Antibody Fv variants against a Pseudomonadota aldehyde-activating protein

Target sequence: MLNASCHCGNIQLTIPKPESLTSCNCSICHRLAALWGNYPPQDVLLNIGQGGTEIYSHGDEYIHFHRCRKCGCTTHYTLTEKAGREKTAVNFRMVDPAAAQDIKVRRFDGADTWTFIDE

Starting Fv: VH: EVQLVESGGGLVKPGGSLRLSCAASGFTFSDKAMHWVRQTPEKRLEWVATITKDGSYTYFPDSVKGRFTISRDNAKNSLYLQMNSLRAEDTAVYYCARLNHSKEDSLSNRIDVWGQGTTVTVSS VL: DIVMTQTPLSLSVTPGQPASISCKSSQRLLGFALLDSLNWYLQKPGQSPQLLIYYADVRESGVPDRFSGSGSGTDFTLKISRVEAEDVGVYYCMQQTRFPLTFGGGTKVEIK

A model of the two together, with the target as the first chain:
């Protein structure tokens, strides 16, 4: 199990080691500099402290991006009801680099072709 | 009201060349990646080419790489396929197709609209 | 390359009866956010392909609810709960997860 947290510790996640991380080049993922580890929601143990979270949603609103209200880190996203299924993606920028250094990163062209590239 | 109309198909001898065009209307063409897909006489569907919305990247299967070139003119809402060194196995109906790409964080991205197709016959 | 295998190659169906089409990929379709970019298309006689289902189970707008998709990973199914005369044609699955984009070989559905 790996641990992820926002900078201030208000949001903490416990997750299994994923097969791969996704680096998406779309506008929001680029700005977040995020690396996504994807999970069924039941595999993610989430603890939200007294500081609480905020949600950001954009475009067709298929995705809720969650961030710490105290330090502002985007820790994970969830799918909305429009997606018709449940997934949790954890931002591996919230994981200690040493714990994640051997995990393969897949490049996804979310900005244009909606296809994994260089595979 | 979304429409894609292919043209430029015809009969060509092996080794010849053809240029296909696809005229787009009813949507913001410059916001969408575009594809060419062909259907063989045996009714198999084969992806042929992809171009990014600004034209900066192109992708091809090995079967046509080096022989086919895809391009677009966003001012004219037009997509093109230049086919060189044609072979009998390139005989097919050629469709242009749109990747519907509404917002960068949208999960609704899919190849949704196809043109009517234009027939290319490569015969000795 | 991801090979998409459809079965059966053809179906002959009495109107009002169900139909089921299988599509299997040679590799897991490890899509963005664990969503498999597996599309189903219908090509009616004399027409170009039309999108029915995307992400394995999401119906395109305007597609009747008698069409449903299911599956994940390598095994995908399209079901028609009650086949109608207008459903005649060739059905194709297609993966849009990574290049090269690849299609199944098609399943012809006929009435009778």
């Amino acid at each position: 199990m790996l641990n992820a947290s926002c900078h201030c510790g208000n949001i903490q996640l416990t997750i299994p080691k994923p097969e791969s991380l996704t680096s998406c080049n779309c506008s929001i993922c680029h700005r977040l500099a995020a690396l996504w580890g994807n999970y069924p929601p039941q595999d993610v143990l989430l603890n939200i402290g007294q500081g609480g979270t905020e949600i950001y949603s954009h475009g067709d609103e298929y995705i809720h991006f969650h961030r710490c209200r105290k330090c502002g880190c985007t820790t994970h996203y969830t799918l909305t009801e429009k997606a018709g299924r449940e997934k949790t993606a954890v931002n591996f920028r919230m994981v200690d680099p040493a714990a994640a250094q051997d995990i393969k990163v897949r490049r996804f062209d979310g900005a244009d072709t909606w296809t994994f590239i260089d595979e | 009201e979304v429409q894609l109309v292919e043209s430029g198909g015809g009969l060509v001898k092996p080794g010849g060349s053809l240029r296909l065009s696809c005229a787009a209307s009813g949507f913001t063409f410059s916001d969408k990646a575009m594809h060419w897909v062909r259907q063989t006489p045996e009714k198999r569907l084969e992806w042929v080419a992809t171009i990014t919305k600004d034209g900066s990247y192109t992708y091809f299967p090995d079967s046509v790489k080096g022989r086919f070139t895809i391009s677009r003119d966003n001012a004219k809402n037009s997509l093109y396929l230049q086919m060189n060194s044609l072979r009998a196995e390139d005989t097919a109906v050629y469709y242009c197709a749109r990747l519907n790409h509404s917002k960068e964080d949208s999960l609704s991205n899919r190849i949704d609209v196809w043109g009517q197709g234009t027939t290319v016959t490569v015969s000795s | 390359d991801i090979v998409m295998t459809q079965t059966p190659l053809s179906l002959s169906v009495t109107p009002g009866q169900p139909a089921s089409i299988s599509c299997k990929s040679s590799q897991r379709l490890l899509g963005f956010a664990l969503l498999d970019s597996l599309n189903w298309y219908l090509q009616k006689p004399g027409q170009s392909p039309q999108l029915l289902i995307y992400y394995a189970d999401v119906r395109e707008s305007g597609v009747p609810d008698r069409f449903s998709g299911s599956g994940s990973g390598t095994d995908f199914t399209l079901k028609i709960s009650r086949v109608e005369a207008e459903d005649v044609g060739v059905y194709y699955c297609m993966q849009q997860t990574r290049f090269p984009l690849t299609f199944g070989g098609g399943t012809k559905v006929e009435i009778k």

Binder residues carry HC (heavy chain) or LC (light chain) and are numbered sequentially along each chain; residues without a prefix are the target's. All structures and effects on binding come from computational prediction, and none is measured.

The site is mostly loops, with some strand residues. A stretch near the target's C terminus, A111 to F116, meets HC CDR2 and CDR3 and all the LC CDRs. It offers the aromatic rings of W114 and F116 beside the acidic D112. HC CDR3 also reaches D60, Y62 and I63, while LC CDR1 lies against T22, C24, N38 and F108. In the starting design, which is the first lead, salt bridges join LC R28 to E19, LC D57 to R85 and LC R98 to E119.

1. The HC L99→V + HC L107→M + LC F99→W mutant is predicted to bind far worse than the start. HC L99 normally rests on T113, HC L107 on Y62, I63 and W114, and LC F99 on T113 and T115. The mutant cannot be placed reliably, so its contacts are unknown. All the replacements are hydrophobic, which suggests that shape matters at one or more of these positions.

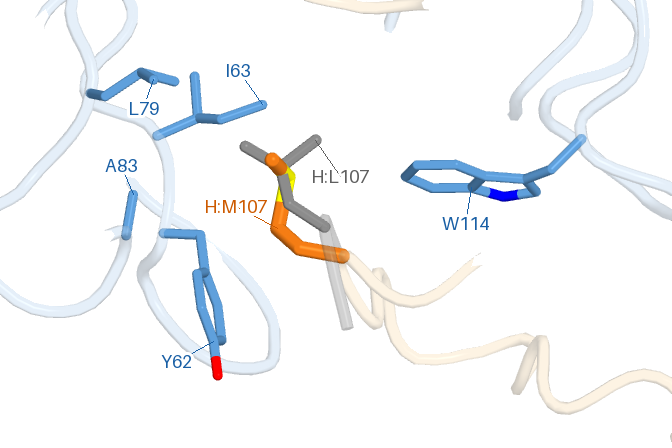
HC L107→M near Y62, I63 and W114, with the old side chain gray, the new one orange and target residues blue. The close-ups each come from a single predicted structure, whose polar contacts are dashed; the description keeps to bonds found in a majority of the models.

2. For the LC L34→D mutant, the predicted strength of binding grows. The CDR1 leucine lies against N38, Y39 and K87, whereas the aspartate packs only against N38. A small acidic group plausibly suits this polar spot, near the positive K87, better than a hydrocarbon does, although no salt bridge appears. This mutant becomes the current lead.

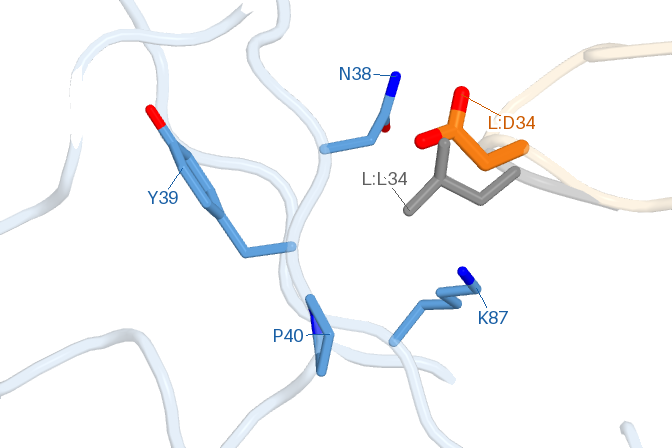
LC L34→D beside N38, Y39, P40 and K87.

3. With HC A33→Y + LC L35→W, computed binding moves steeply downward. In the current lead, these CDR1 residues touch T113 (HC A33) and R85 and K87 (LC L35). Large rings may not fit where the smaller side chains sit, but there is no dependable model of the complex, and neither mutation is tested alone.

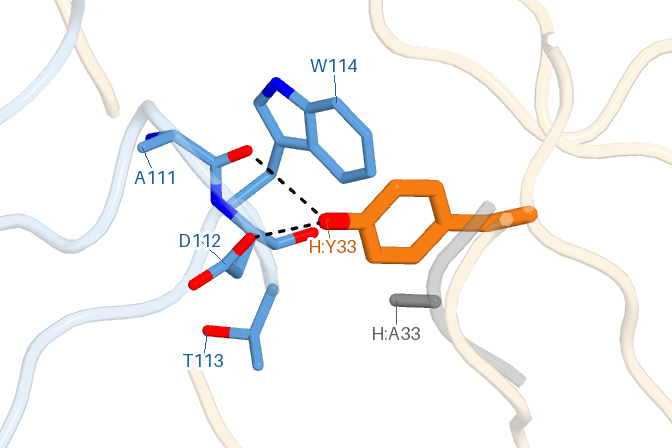
HC A33→Y with the target stretch from A111 to W114.

4. HC T50→V + LC G31→D + LC R98→S is predicted to make a worse binder. HC V50 packs more closely on T113, and LC D31 meets F108 and hydrogen-bonds to W114, where the glycine only grazed F116. LC S98 stays on F116 and removes a positive charge near R106, but gives up the E119 salt bridge. Hydrogen bonds from HC K53 to the A111 backbone and from the LC L30 backbone to R106 also disappear. These polar losses may outweigh the added packing.

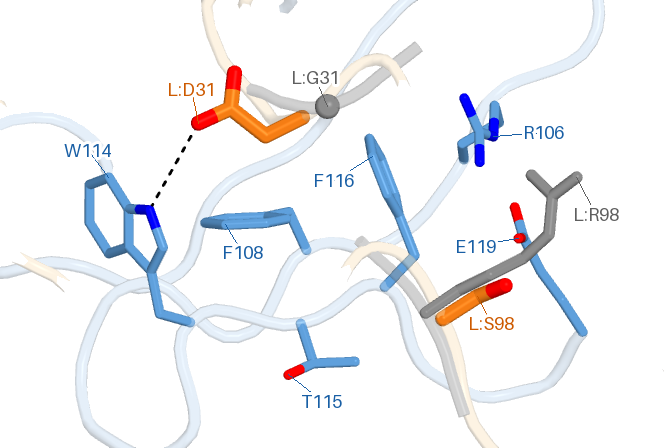
LC R98→S and LC G31→D among R106, F108, W114, F116 and E119.

5. With LC R28→S, modelled binding deteriorates relative to the current lead. The CDR1 arginine pairs with E19, while serine makes no lasting target contact, and the LC L30 backbone bond to R106 goes too. Since this mutation stands alone, the loss can be assigned to it: serine probably lacks the reach and charge to hold E19.

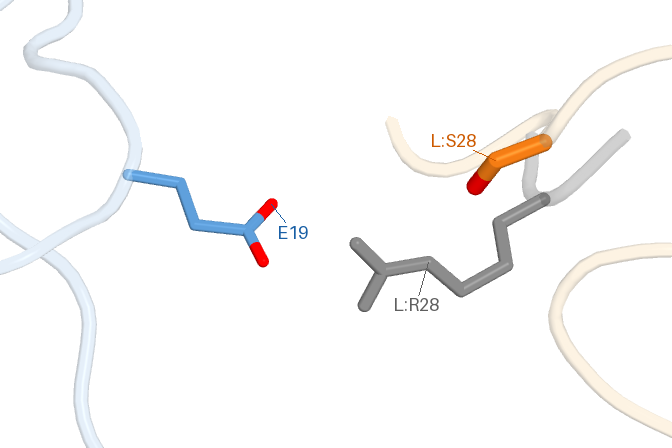
LC R28→S opposite E19.

6. After LC Q96→I, the predicted interaction is essentially undisturbed. Either side chain at this CDR3 position only brushes W114 and T115, which may explain the tolerance. LC F99 gains contact with I117, while LC F32 loses T22. The current lead keeps its glutamine.

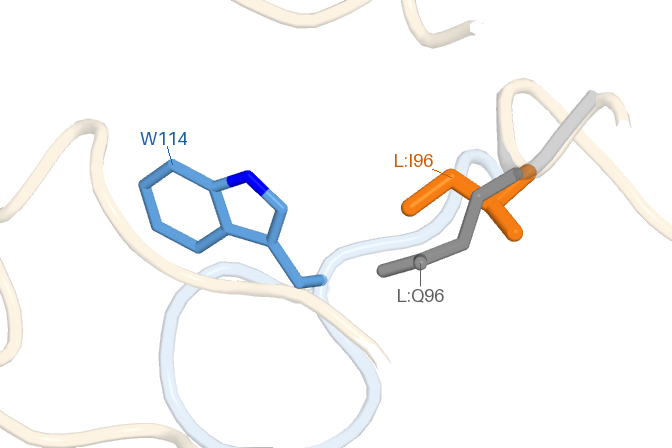
LC Q96→I near W114.

7. The HC S102→E + LC G31→K + LC D34→G mutant is expected to bind worse. HC S102 in CDR3 hydrogen-bonds to D60, and glutamate replaces that bond with a negative charge close to the same acid. LC G34 gives up the packing on N38 and scarcely reaches K87, while LC K31 remains as marginal to F116 as the glycine was. Repulsion at D60 and the lost N38 contact are both plausible causes.

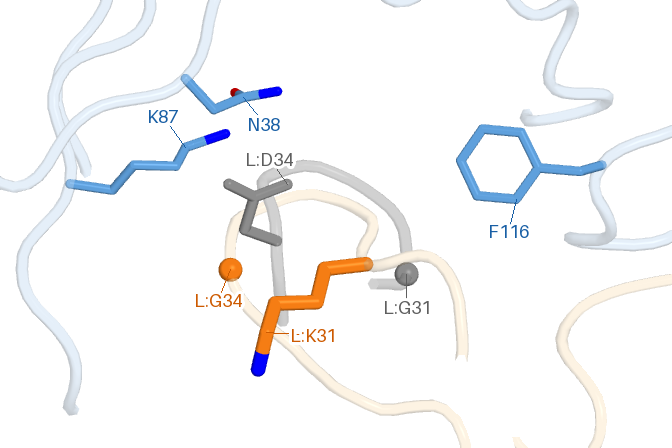
LC D34→G and LC G31→K with N38, K87 and F116.

8. For the LC R28→Q + LC G31→H mutant, the computed strength of binding shrinks greatly, and no trustworthy arrangement of the complex emerges. Glutamine removes the charge that pairs with E19, echoing mutant 5. Histidine adds bulk where glycine skims F116, but its share of the drop is unknown.

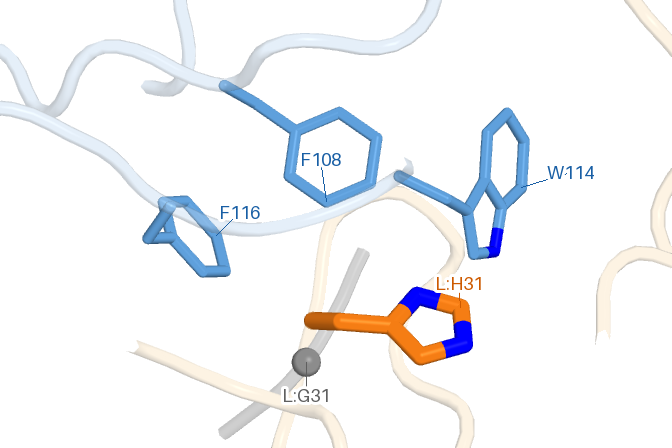
LC G31→H near F108, W114 and F116.

9. With HC D105→G + LC T97→V, predicted binding moves steeply upward. HC D105 in CDR3 hardly touches D60 and Y62, whereas the glycine forms a main-chain hydrogen bond with the Y62 backbone. Removing an acid near D60 and freeing the backbone may let the loop settle closer. LC V97 keeps the threonine's packing and backbone bond with F116. The contacts favor the glycine as the explanation, but the mutations are not separated. The gain comes despite losing the bond from LC L30 to R106 and the bridge from LC R98 to E119, so neither seems essential. Both mutations enter the current lead.

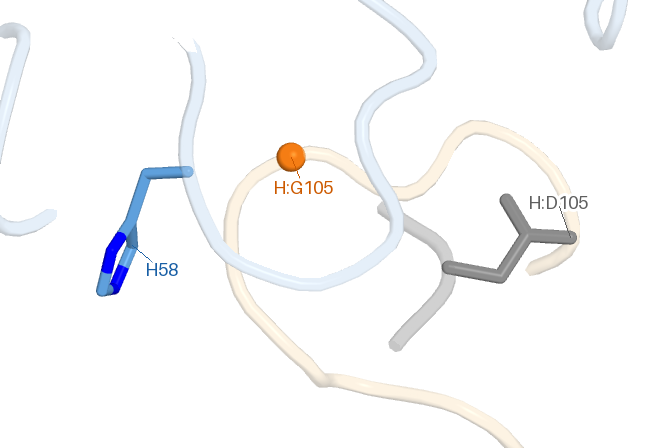
HC D105→G near H58, with the old binder laid onto the new pose.

10. HC E104→L + LC L30→R + LC F99→L is modelled as a worse binder. HC L104 trades a hydrogen bond to the S27 backbone for packing on C26, I28 and H58. LC R30, replacing a loosely engaged leucine, bridges to E19 and bonds with S20 and R106, though it also brings like charge near R106. LC L99 loses the phenylalanine's packing on T113 and T115, and HC A33 and HC Y59 let go of T113 and I117. The new contacts may not compensate for a looser hold on the C-terminal stretch.

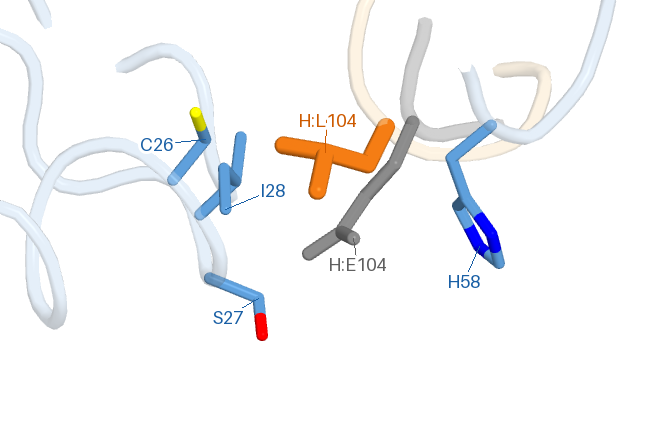
HC E104→L beside C26, S27, I28 and H58.

11. With HC Y59→T + HC L99→F + LC L35→K, expected binding deteriorates sharply against the current lead. HC T59 in CDR2 loses the tyrosine's contact with I117. HC F99 extends from T113 onto D112 and W114. LC K35 still lies against R85 but no longer against K87, and it sets a positive charge beside the arginine. That repulsion, the lost packing or crowding by the new ring could each contribute.

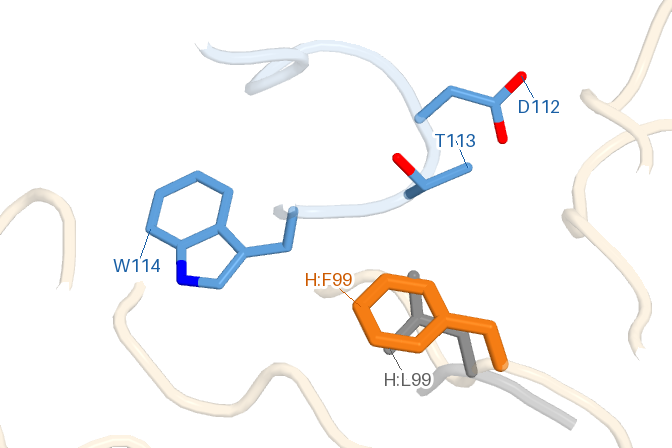
HC L99→F against D112, T113 and W114.

12. Due to HC T52→H + LC V97→I, the predicted interaction is undermined. HC H52 in CDR2 stays on D112 and adds a hydrogen bond to D109. LC I97 keeps the backbone bond to F116 but loses the packing there. HC A33, HC Y59 and HC L107 also part from T113, I117 and W114, respectively, suggesting that the added bulk displaces this stretch.

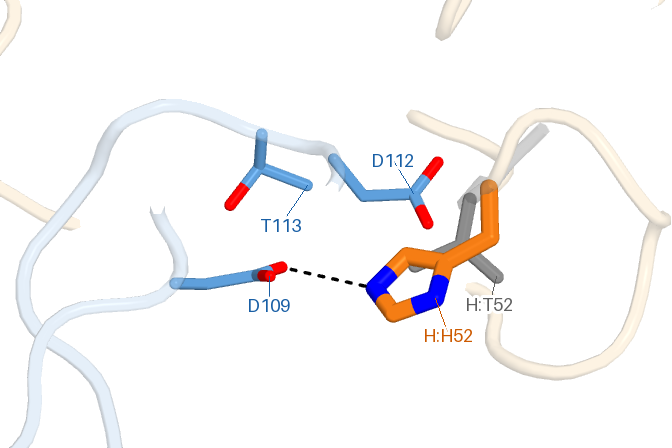
HC T52→H beside D109, D112 and T113.

13. The HC Y57→K + HC K103→D + HC E104→R mutant is predicted to bind better. Where HC E104 engaged S27, the arginine lies along G59 and holds D60 through both a salt bridge and a backbone-to-backbone hydrogen bond. HC D103 gives up the lysine's contact with D60, and HC S106 shifts from D60 to Y62. HC position 57 has no persistent contact before or after. Charge pairing with D60 is the likeliest reason, though it is not isolated. All three mutations pass into the current lead.

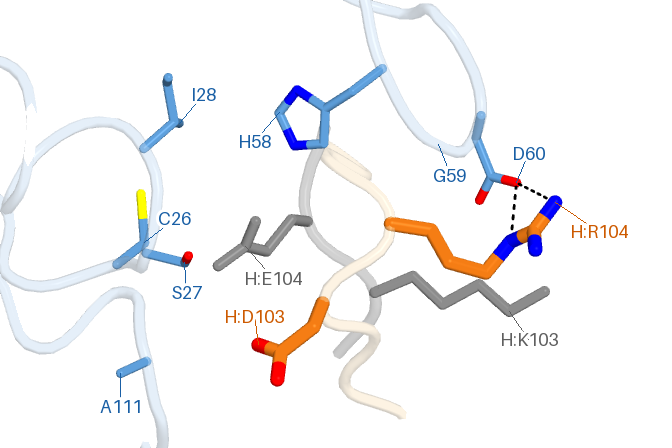
HC E104→R and HC K103→D near S27, H58, G59 and D60.

14. For the LC F32→W mutant, the modelled strength of binding persists at about the same level. Both rings rest on F108 and W114, but tryptophan exchanges T22, C24 and Y77 for I63 and L79. HC R104 loses its D60 salt bridge, while the HC S106 backbone gains a bond to D60. The patch seems broad enough for either aromatic, and the phenylalanine stays.

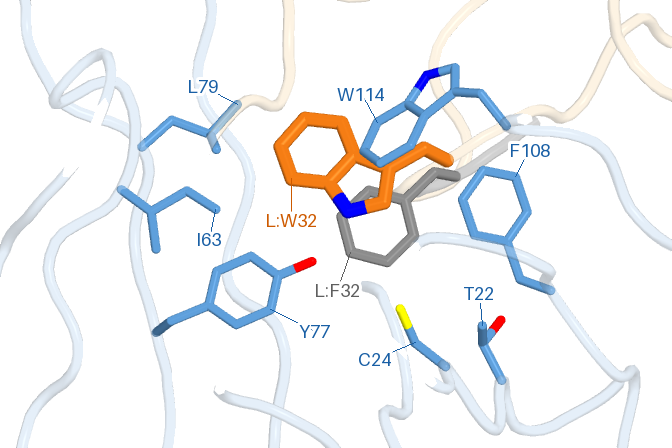
LC F32→W among T22, C24, I63, Y77, L79, F108 and W114.

15. With HC N109→Y + LC V97→H, predicted binding heads sharply downward. Both CDR3 positions keep their partners, W114 and F116 respectively, and LC H97 adds a hydrogen bond to R106, so the local contacts do not explain the result. Elsewhere, HC A33 leaves T113, HC Y59 leaves I117, and HC H101 loses its bond to the G110 backbone. As in mutant 12, larger side chains may be unseating their neighbors.

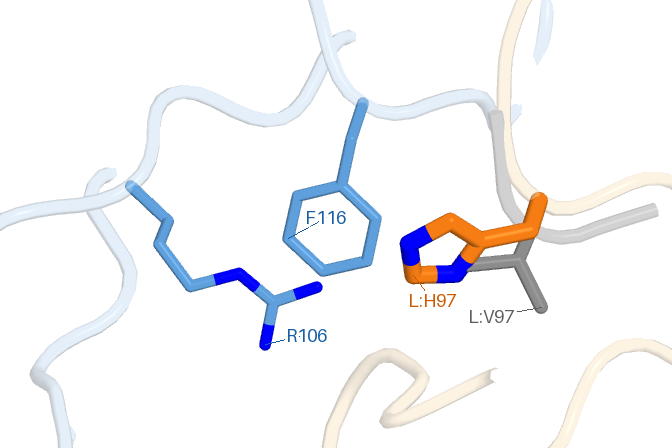
LC V97→H with R106 and F116.

16. HC A33→S + HC Y59→L + HC D103→P is expected to give a worse binder. HC S33 swaps packing on T113 for a hydrogen bond to the D112 backbone. HC L59 loses I117, and HC P103, at a previously unengaged position, only grazes S27. HC K53 also loses its backbone bond to D112. Weaker packing along this stretch may be the cost, or proline may constrain CDR3 unfavorably.

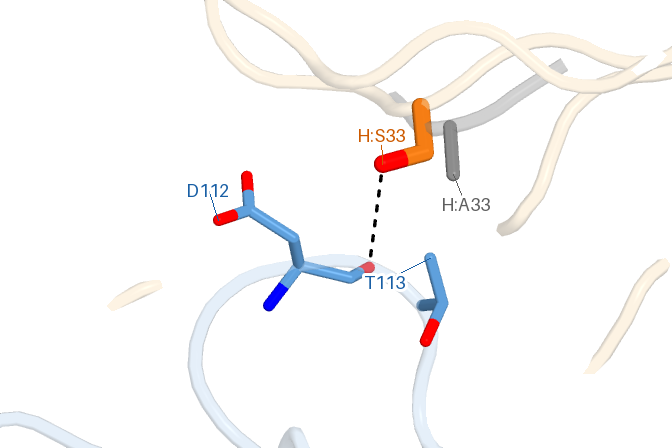
HC A33→S beside D112 and T113.

17. With LC Y55→I, computed binding is about unchanged from the current lead. The CDR2 tyrosine hydrogen-bonds to W114, while isoleucine merely brushes R85. HC L107 also loses W114, and HC S106 loses Y62. The contacts do not show why these losses are tolerated. The mutation is not carried forward.

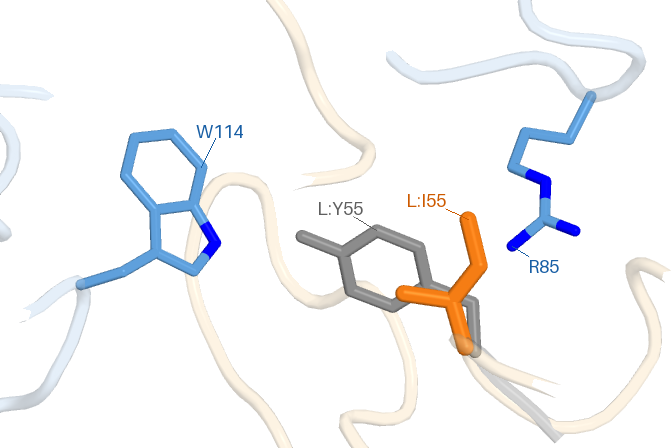
LC Y55→I near R85 and W114.

The best design overall is mutant 13, predicted to bind far better than the start and with a confidently modelled interface. It carries HC Y57→K + HC K103→D + HC E104→R + HC D105→G + LC L34→D + LC T97→V.

Final Fv: VH: EVQLVESGGGLVKPGGSLRLSCAASGFTFSDKAMHWVRQTPEKRLEWVATITKDGSKTYFPDSVKGRFTISRDNAKNSLYLQMNSLRAEDTAVYYCARLNHSDRGSLSNRIDVWGQGTTVTVSS VL: DIVMTQTPLSLSVTPGQPASISCKSSQRLLGFADLDSLNWYLQKPGQSPQLLIYYADVRESGVPDRFSGSGSGTDFTLKISRVEAEDVGVYYCMQQVRFPLTFGGGTKVEIK

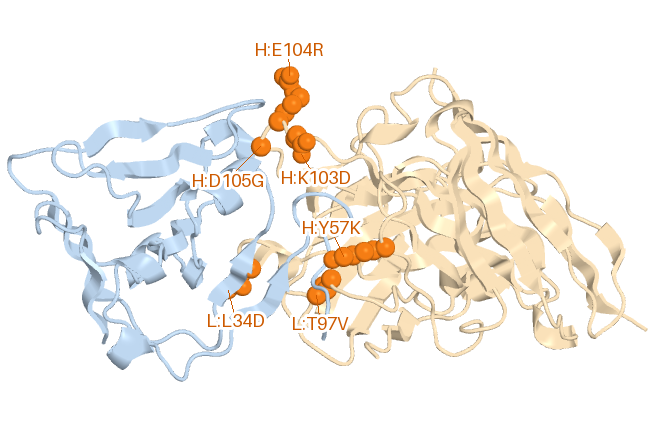
The final complex, with the target pale blue, the binder pale orange and side chains that differ from the start as orange spheres.

The predictions favor a close fit along the target's G110 to I117 stretch. That means compact side chains at HC A33, HC T52, HC N109 and LC V97, leucine at HC 99, and aromatics at HC Y59 and LC F99, with backbone hydrogen bonds to G110, A111, D112 and F116. The hydrophobic surface around I63, F108 and W114 takes HC L107 and either phenylalanine or tryptophan at LC 32.

Around this core, the predictions favor complementary charge: arginine at LC 28 for E19, aspartate at LC 34 near N38 and K87, and arginine followed by glycine at HC 104 and 105 for the D60 loop. The LC 28 and LC 34 preferences rest on single mutations, while most others are inferred from combinations. LC 55 and LC 96 accept isoleucine without predicted gain. Mutants predicted to bind worse suggest what to avoid: losing the charge opposite E19, an acid close to D60, a base against R85, and added bulk or lost aromatic packing along T113 to I117, even when new hydrogen bonds come with the change.